Engineer: The target is crAss001_48 related protein from Acinetobacter, possibly a single domain of it: MEGYRLFAKPQPPKNHIERMQSEKHELDVKLTALKAFLAKLGTDEAPLLTDEQVNSLELQAKAMEDYSDILGYRIEYDSEYLNAIGG

The starting nanobody, numbered sequentially along its chain, is: QVQLVESGGGLVQAGGSLRLSCAASGSISNILYAGWYRQAPGKQRELVAAIFKLGFTIYADSVKGRFTISRDNAKNTVYLQMNSLKPGDTAVYYCNLRPGDDENVPGYWGQGTQVTVSS

Backbone model:
């Protein structure tokens, strides 16, 4: 049966998907906080930041959002793939 | 001395659309931050949408997928496209523009434009 398994596609484990879900959740909590901080720029609670510091935080928020979206994509794909081969 | 002129509000049926505009009437060398806020009777003012200098946007959960913030830097004008309007969107909408001059002060506020969504 060894040769039979040499051509099987790798299967992500369930705990791998759960680890990605936990990572995405933690990232999303931090992203929400960063967005709330940035939104203060339109209020009387605006932080004392230079334009360059604001631009850097904007880029950081974009990077975090992209990463969160990619994790969501991988979670969805790997879940569908696992279901398709497990059924 | 920058003044903001909001326009595009009005009465609309649920499911309809409105486009709000916020034009700066004075000189702004750069817009660091632009946001739309709203306040319904008896409620606190809340952020609806914001757009930053490099194009990052933030939306309230209640408007995601229905509203789009955009800007025209050449005209110093910010837009809010509001689609699929609901009675819960009824509020006075305010724009806030913050120029990029490394001064950490709140930006300029408009006078507000009423949006009323009827069923």
């Amino acid at each position: 049966m060894e040769g039979y398994r040499l051509f099987a596609k790798p299967q992500p484990p369930k705990n791998h998907i759960e680890r990605m879900q936990s990572e995405k959740h933690e990232l999303d909590v931090k992203l929400t906080a960063l967005k709330a901080f940035l939104a203060k720029l339109g209020t009387d609670e605006a932080p004392l930041l230079t334009d360059e510091q604001v631009n850097s935080l904007e880029l950081q928020a974009k990077a975090m959002e992209d990463y969160s979206d990619i994790l969501g994509y991988r979670i969805e794909y790997d879940s569908e793939y696992l279901n398709a081969i497990g059924g | 001395q920058v003044q903001l002129v909001e326009s595009g509000g009005g009465l609309v049926q649920a499911g309809g659309s409105l486009r709000l505009s916020c034009a700066a009437s004075g000189s702004i060398s750069n817009i660091l931050y632009a946001g739309w806020y709203r306040q319904a009777p008896g409620k606190q003012r809340e952020l609806v949408a914001a757009i930053f200098k490099l194009g990052f946007t933030i939306y309230a959960d209640s408007v995601k997928g229905r509203f789009t913030i955009s800007r025209d830097n050449a005209k110093n004008t910010v837009y809010l496209q509001m689609n699929s309007l609901k009675p819960g969107d009824t509020a006075v909408y305010y724009c806030n523009l913050r120029p990029g001059d490394d001064e950490n002060v709140p930006g300029y506020w408009g006078q507000g434009t009423q949006v009323t969504v009827s069923s």

Analyst: All structures and binding effects here are computed, and would need experiments to confirm them.

Engineer: What does L32P do in the binder's CDR1?

Analyst: Predicted affinity falls. Leucine touches the target's D51 and V54, whereas proline reaches only V54, and binder L54 loses target N55. Proline's short reach and constrained backbone may cost more than new contacts elsewhere return. The starting design remains the current lead.

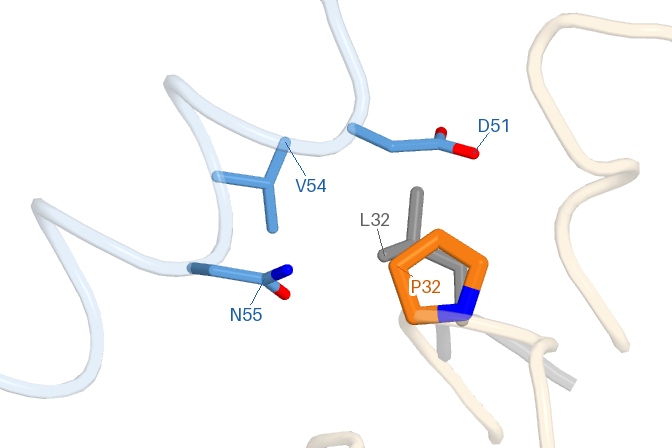
L32P near target D51, V54 and N55, with the old side chain gray, the new one orange and target residues blue. Each close-up shows one of several predicted models, with close polar atoms joined by dashes; a bond that most other predictions lack is treated as absent in the text.

Engineer: How about L54F with F56L, in CDR2?

Analyst: This mutant outperforms the start in silico and becomes the current lead. F54 keeps leucine's contacts with target N55, E58 and L59, and adds K62 through both packing and a backbone hydrogen bond. The smaller L56 gives up target K35 and E65 but holds E58, A61 and K62. The ring may be better placed at 54, though neither swap is isolated.

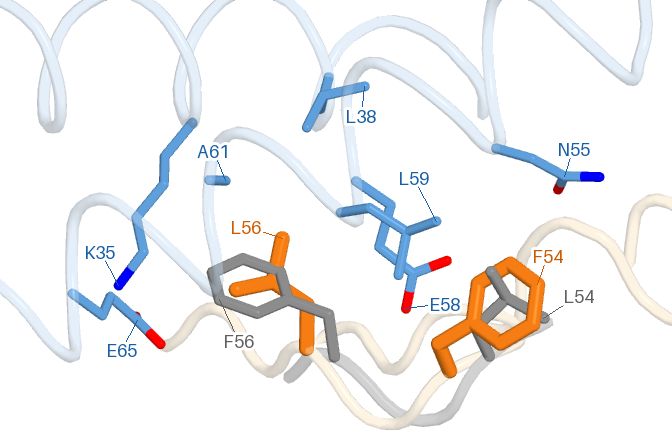
L54F and F56L beside target K35, N55, E58, L59 and A61.

Engineer: What about L56I in CDR2, plus G100D and N104Q in CDR3?

Analyst: Together they score below the current lead. I56 touches the same target residues as leucine, and Q104 gains contacts along target L48 to T50. However, D100 puts a negative charge near the target's D51, and that repulsion could outweigh the gains.

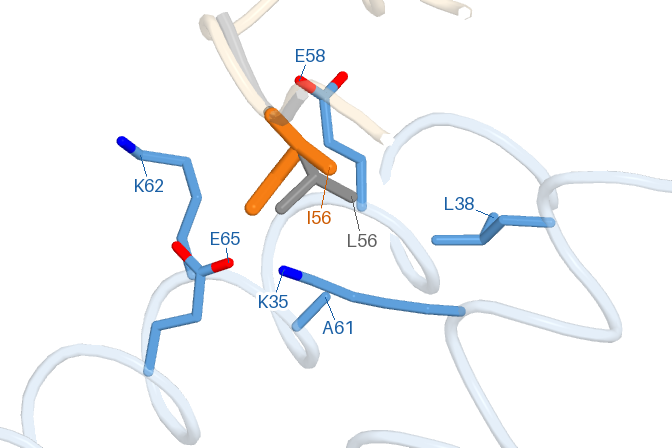
L56I near target E58, A61 and K62.

Engineer: And F54M, R98K and D101P together?

Analyst: Predicted affinity drops. M54 loses the ring's packing against target K62. In CDR3, K98 settles against target L41 and G42, while P101 trades a backbone hydrogen bond to target D51 for contacts around it. Binder D102 takes over that bond, bringing its own negative charge close. Any of these swaps could contribute.

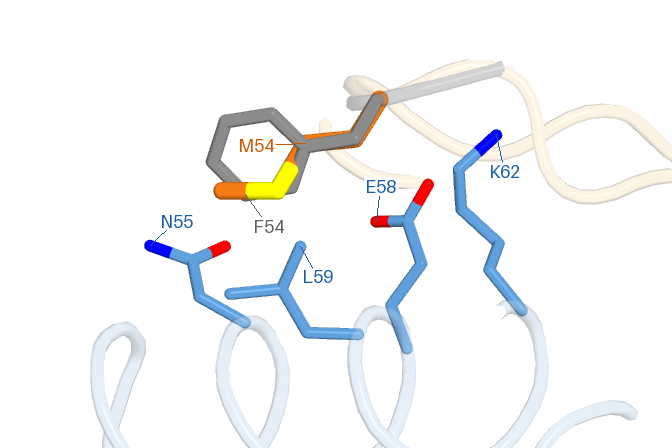
F54M beside target N55, E58, L59 and K62.

Engineer: What happens with Y33I in CDR1 and F54L?

Analyst: The mutant underperforms badly in silico. Returning to leucine at 54 gives up target K62, and binder K53 loses its backbone hydrogen bond to target E58. Isoleucine still meets target L41 and G42, as tyrosine does, but may cover them less fully. Both swaps remove a ring, and their effects can't be separated.

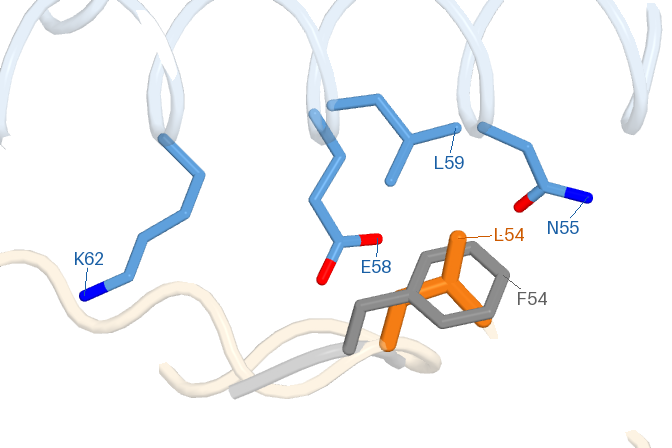
F54L with target N55, E58, L59 and K62.

Engineer: What does F52Y do in CDR2?

Analyst: It scores level with the current lead and isn't kept. The ring still lies against target L38 and E58, and the added hydroxyl allows a hydrogen bond to L38's backbone. That bond may merely repay the cost of taking a polar group out of water.

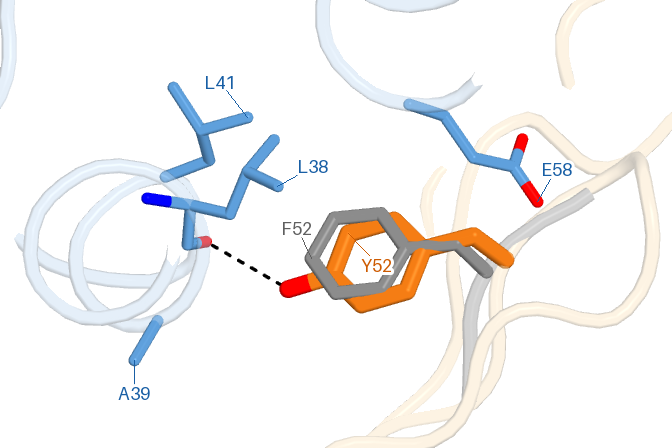
F52Y near target L38, A39, L41 and E58.

Engineer: And F52M?

Analyst: Predicted affinity rises, making this the current lead. Methionine touches the same target residues, L38 and E58, but binder Y33 now also contacts target A39 and hydrogen-bonds to its backbone. A flexible hydrophobic chain may fill this space while letting its neighbors settle more closely.

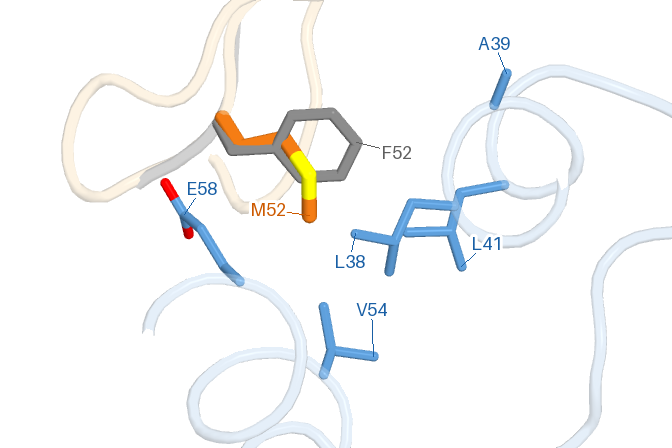
F52M among target L38, A39, L41, V54 and E58.

Engineer: How does N96H fare, at the base of CDR3?

Analyst: Predicted affinity is essentially unchanged. Asparagine only grazes target G42, and histidine rests against it more fully, but that apparently adds little. N96 stays.

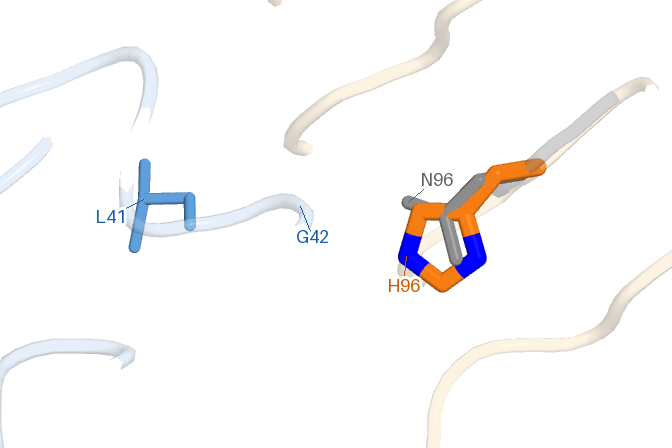
N96H beside target L41 and G42.

Engineer: What about R98Y?

Analyst: The mutant ties with the current lead in silico, so arginine stays. Both side chains lean on target L41, which suggests that nonpolar surface matters more here than positive charge.

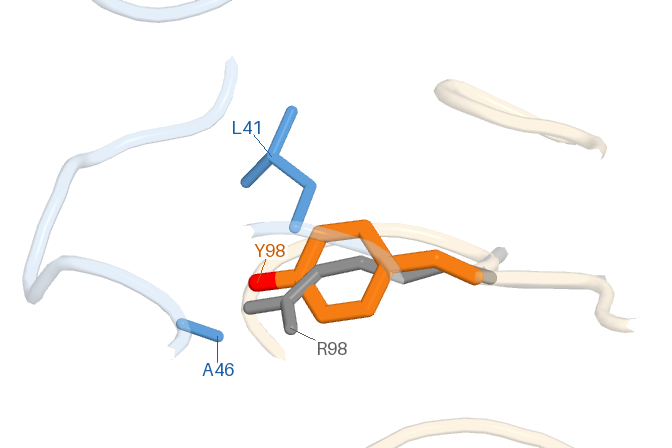
R98Y near target L41 and A46.

Engineer: What follows from M52A?

Analyst: Predicted affinity falls sharply. Alanine still touches target E58 but cannot reach L38, probably leaving a gap. Nearby, binder T57 loses its backbone hydrogen bond to target K35, and binder I58 loses target A39. A new salt bridge from binder R98 to target D51 doesn't compensate.

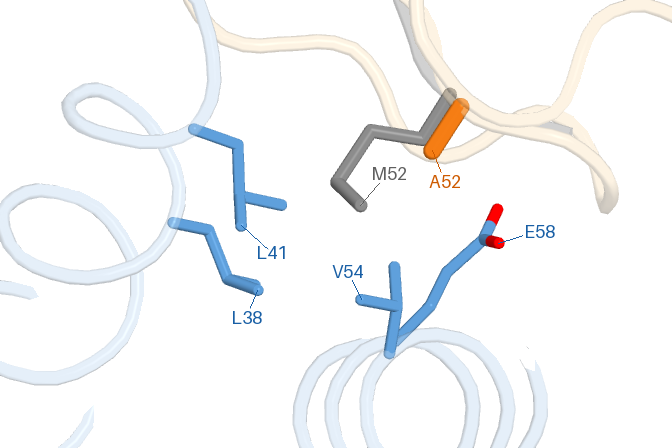
M52A among target L38, L41, V54 and E58.

Engineer: And R98G?

Analyst: It scores below the current lead. With no side chain, position 98 loses target L41, and the binder's framework Y37 loses target G42. Since tyrosine is tolerated, the likely cost is missing bulk, perhaps along with a floppier loop.

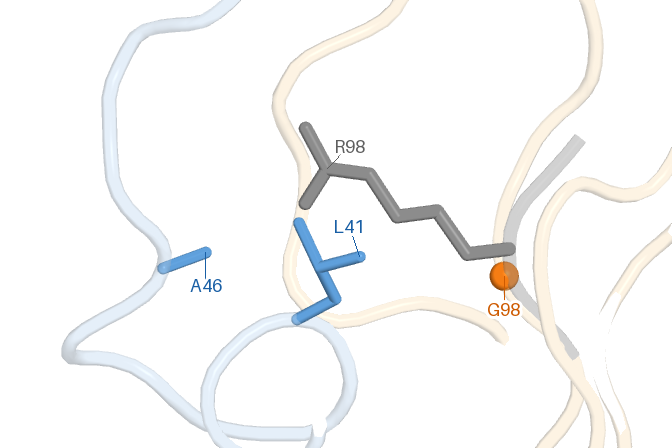
R98G beside target L41 and A46.

Engineer: What about combining Y33A, F54Y and I58L?

Analyst: That mutant scores far below the current lead. Alanine loses tyrosine's entire hold on target A39, L41 and G42, while Y54 keeps phenylalanine's contacts. In CDR2, L58 adds target L38, but binder T57 loses its bond to target K35. Y33A is the clearest suspect, though the others may contribute.

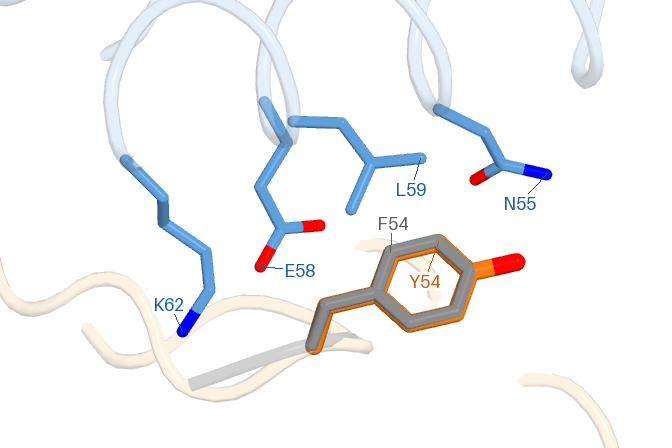
F54Y against target N55, E58, L59 and K62.

Engineer: How do K53F and I58L do together in CDR2?

Analyst: Predicted affinity drops steeply. F53 keeps the backbone hydrogen bond to target E58, and L58 again adds target L38. Yet the binder's T57 and D101 lose their backbone bonds to target K35 and D51, and its Y33 no longer rests against target A39. The altered side-chain shapes may shift how the binder sits.

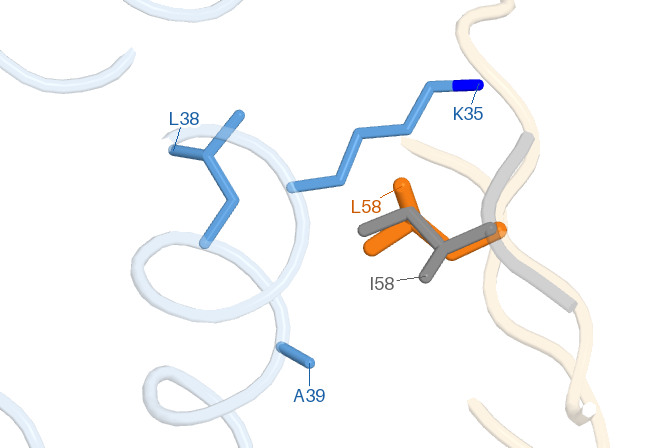
I58L near target K35, L38 and A39.

Engineer: And K53Y alone?

Analyst: It scores about even with the current lead and isn't carried forward. Either residue bonds to target E58 through its backbone, so the side chain seems to matter little. Tolerance of a ring here casts suspicion on I58L in the previous mutant, without proving it responsible.

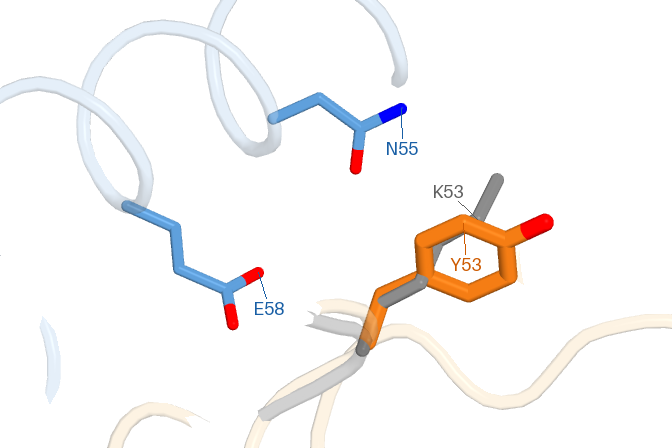
K53Y beside target N55 and E58.

Engineer: What do D102Q, V105P and G107V do in CDR3?

Analyst: This mutant outperforms the current lead in silico and replaces it. V107 reaches target G42, which glycine did not, and binder N96 gains a hydrogen bond to G42's backbone. The binder's Y37 loses G42, and its Y33 loses the hydrogen bond to target A39. Positions 102 and 105 make no lasting target contact before or after, though removing a negative charge and stiffening the loop could help indirectly. The credit belongs to the set.

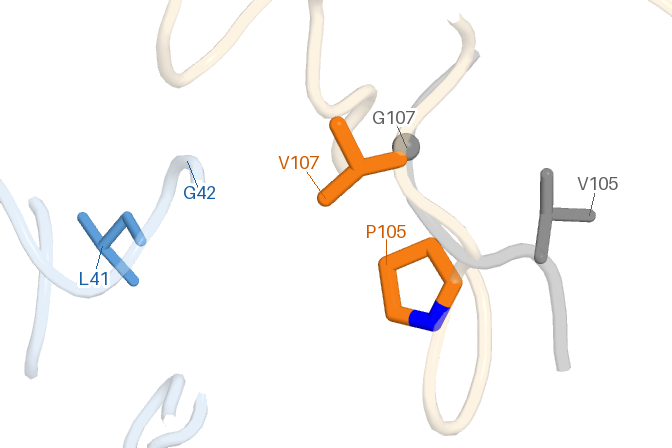
G107V and V105P, shown with target L41 and G42.

Engineer: What does Y33D do?

Analyst: Predicted affinity plunges. Tyrosine covers target A39, L41 and G42, while aspartate only brushes the last two. The binder's F54 also loses its packing with target K62, and its T57 the bond to target K35. A short, charged side chain seems poorly suited to this nonpolar patch.

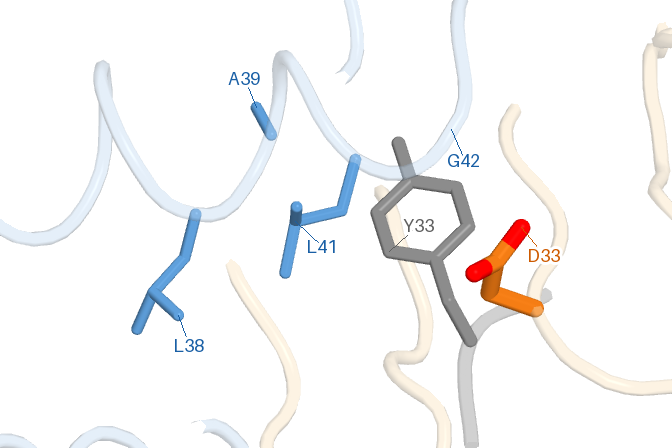
Y33D near target L38, A39, L41 and G42.

Engineer: And Y33V with M52Y?

Analyst: The pair underperforms in silico. Valine retains only target L41. Y52 hydrogen-bonds to the backbone of target L38 and A39, but the binder's T57 and I58 lose their links to target K35 and A39. A ring at 52 apparently cannot make up for giving up both Y33 and M52.

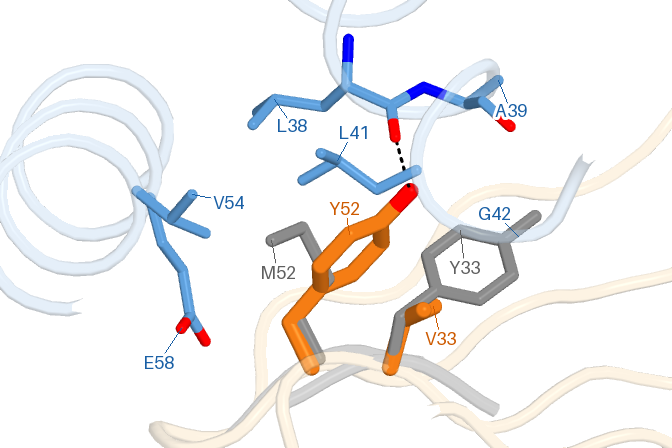
Y33V and M52Y among target L38, A39, L41, G42 and E58.

Engineer: Which design comes out best overall?

Analyst: The one carrying F52M, L54F, F56L, D102Q, V105P and G107V. It scores far above the start, with a confidently predicted interface: QVQLVESGGGLVQAGGSLRLSCAASGSISNILYAGWYRQAPGKQRELVAAIMKFGLTIYADSVKGRFTISRDNAKNTVYLQMNSLKPGDTAVYYCNLRPGDQENPPVYWGQGTQVTVSS

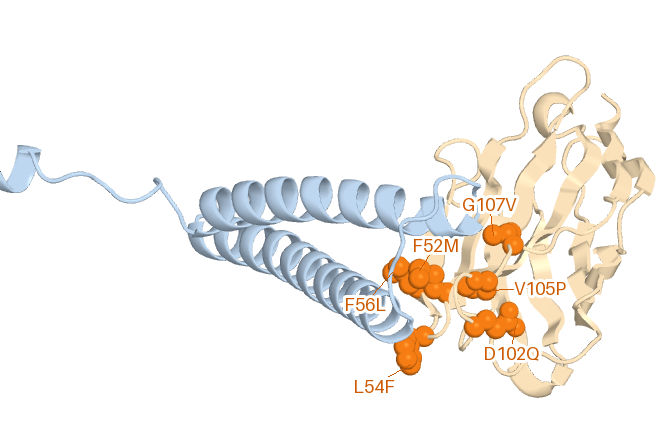
The final complex, with the target pale blue, the binder pale orange and side chains that differ from the start as orange spheres.

Engineer: So what does this target want from a binder?

Analyst: The predictions favor nonpolar coverage of its helical surface, supported by backbone hydrogen bonds. Binder Y33 supplies a large ring over target A39, L41 and G42, and every mutant replacing it scores lower. Position 52 needs enough reach for target L38, with methionine preferred to phenylalanine. F54 and L56 work as a pair around target E58 and K62, while the backbone of binder residues 53 to 56 bonds to E58. Binder I58 and T57's backbone hold target K35.

In CDR3, the predictions favor a substantial side chain at 98 against target L41, and V107 against target G42, accompanied by Q102 and P105. They argue against proline at 32, small or charged residues at 33, alanine at 52 and glycine at 98. Less certainly, since these appear only in combinations, they also discourage leucine at 58 and extra negative charge near target D51.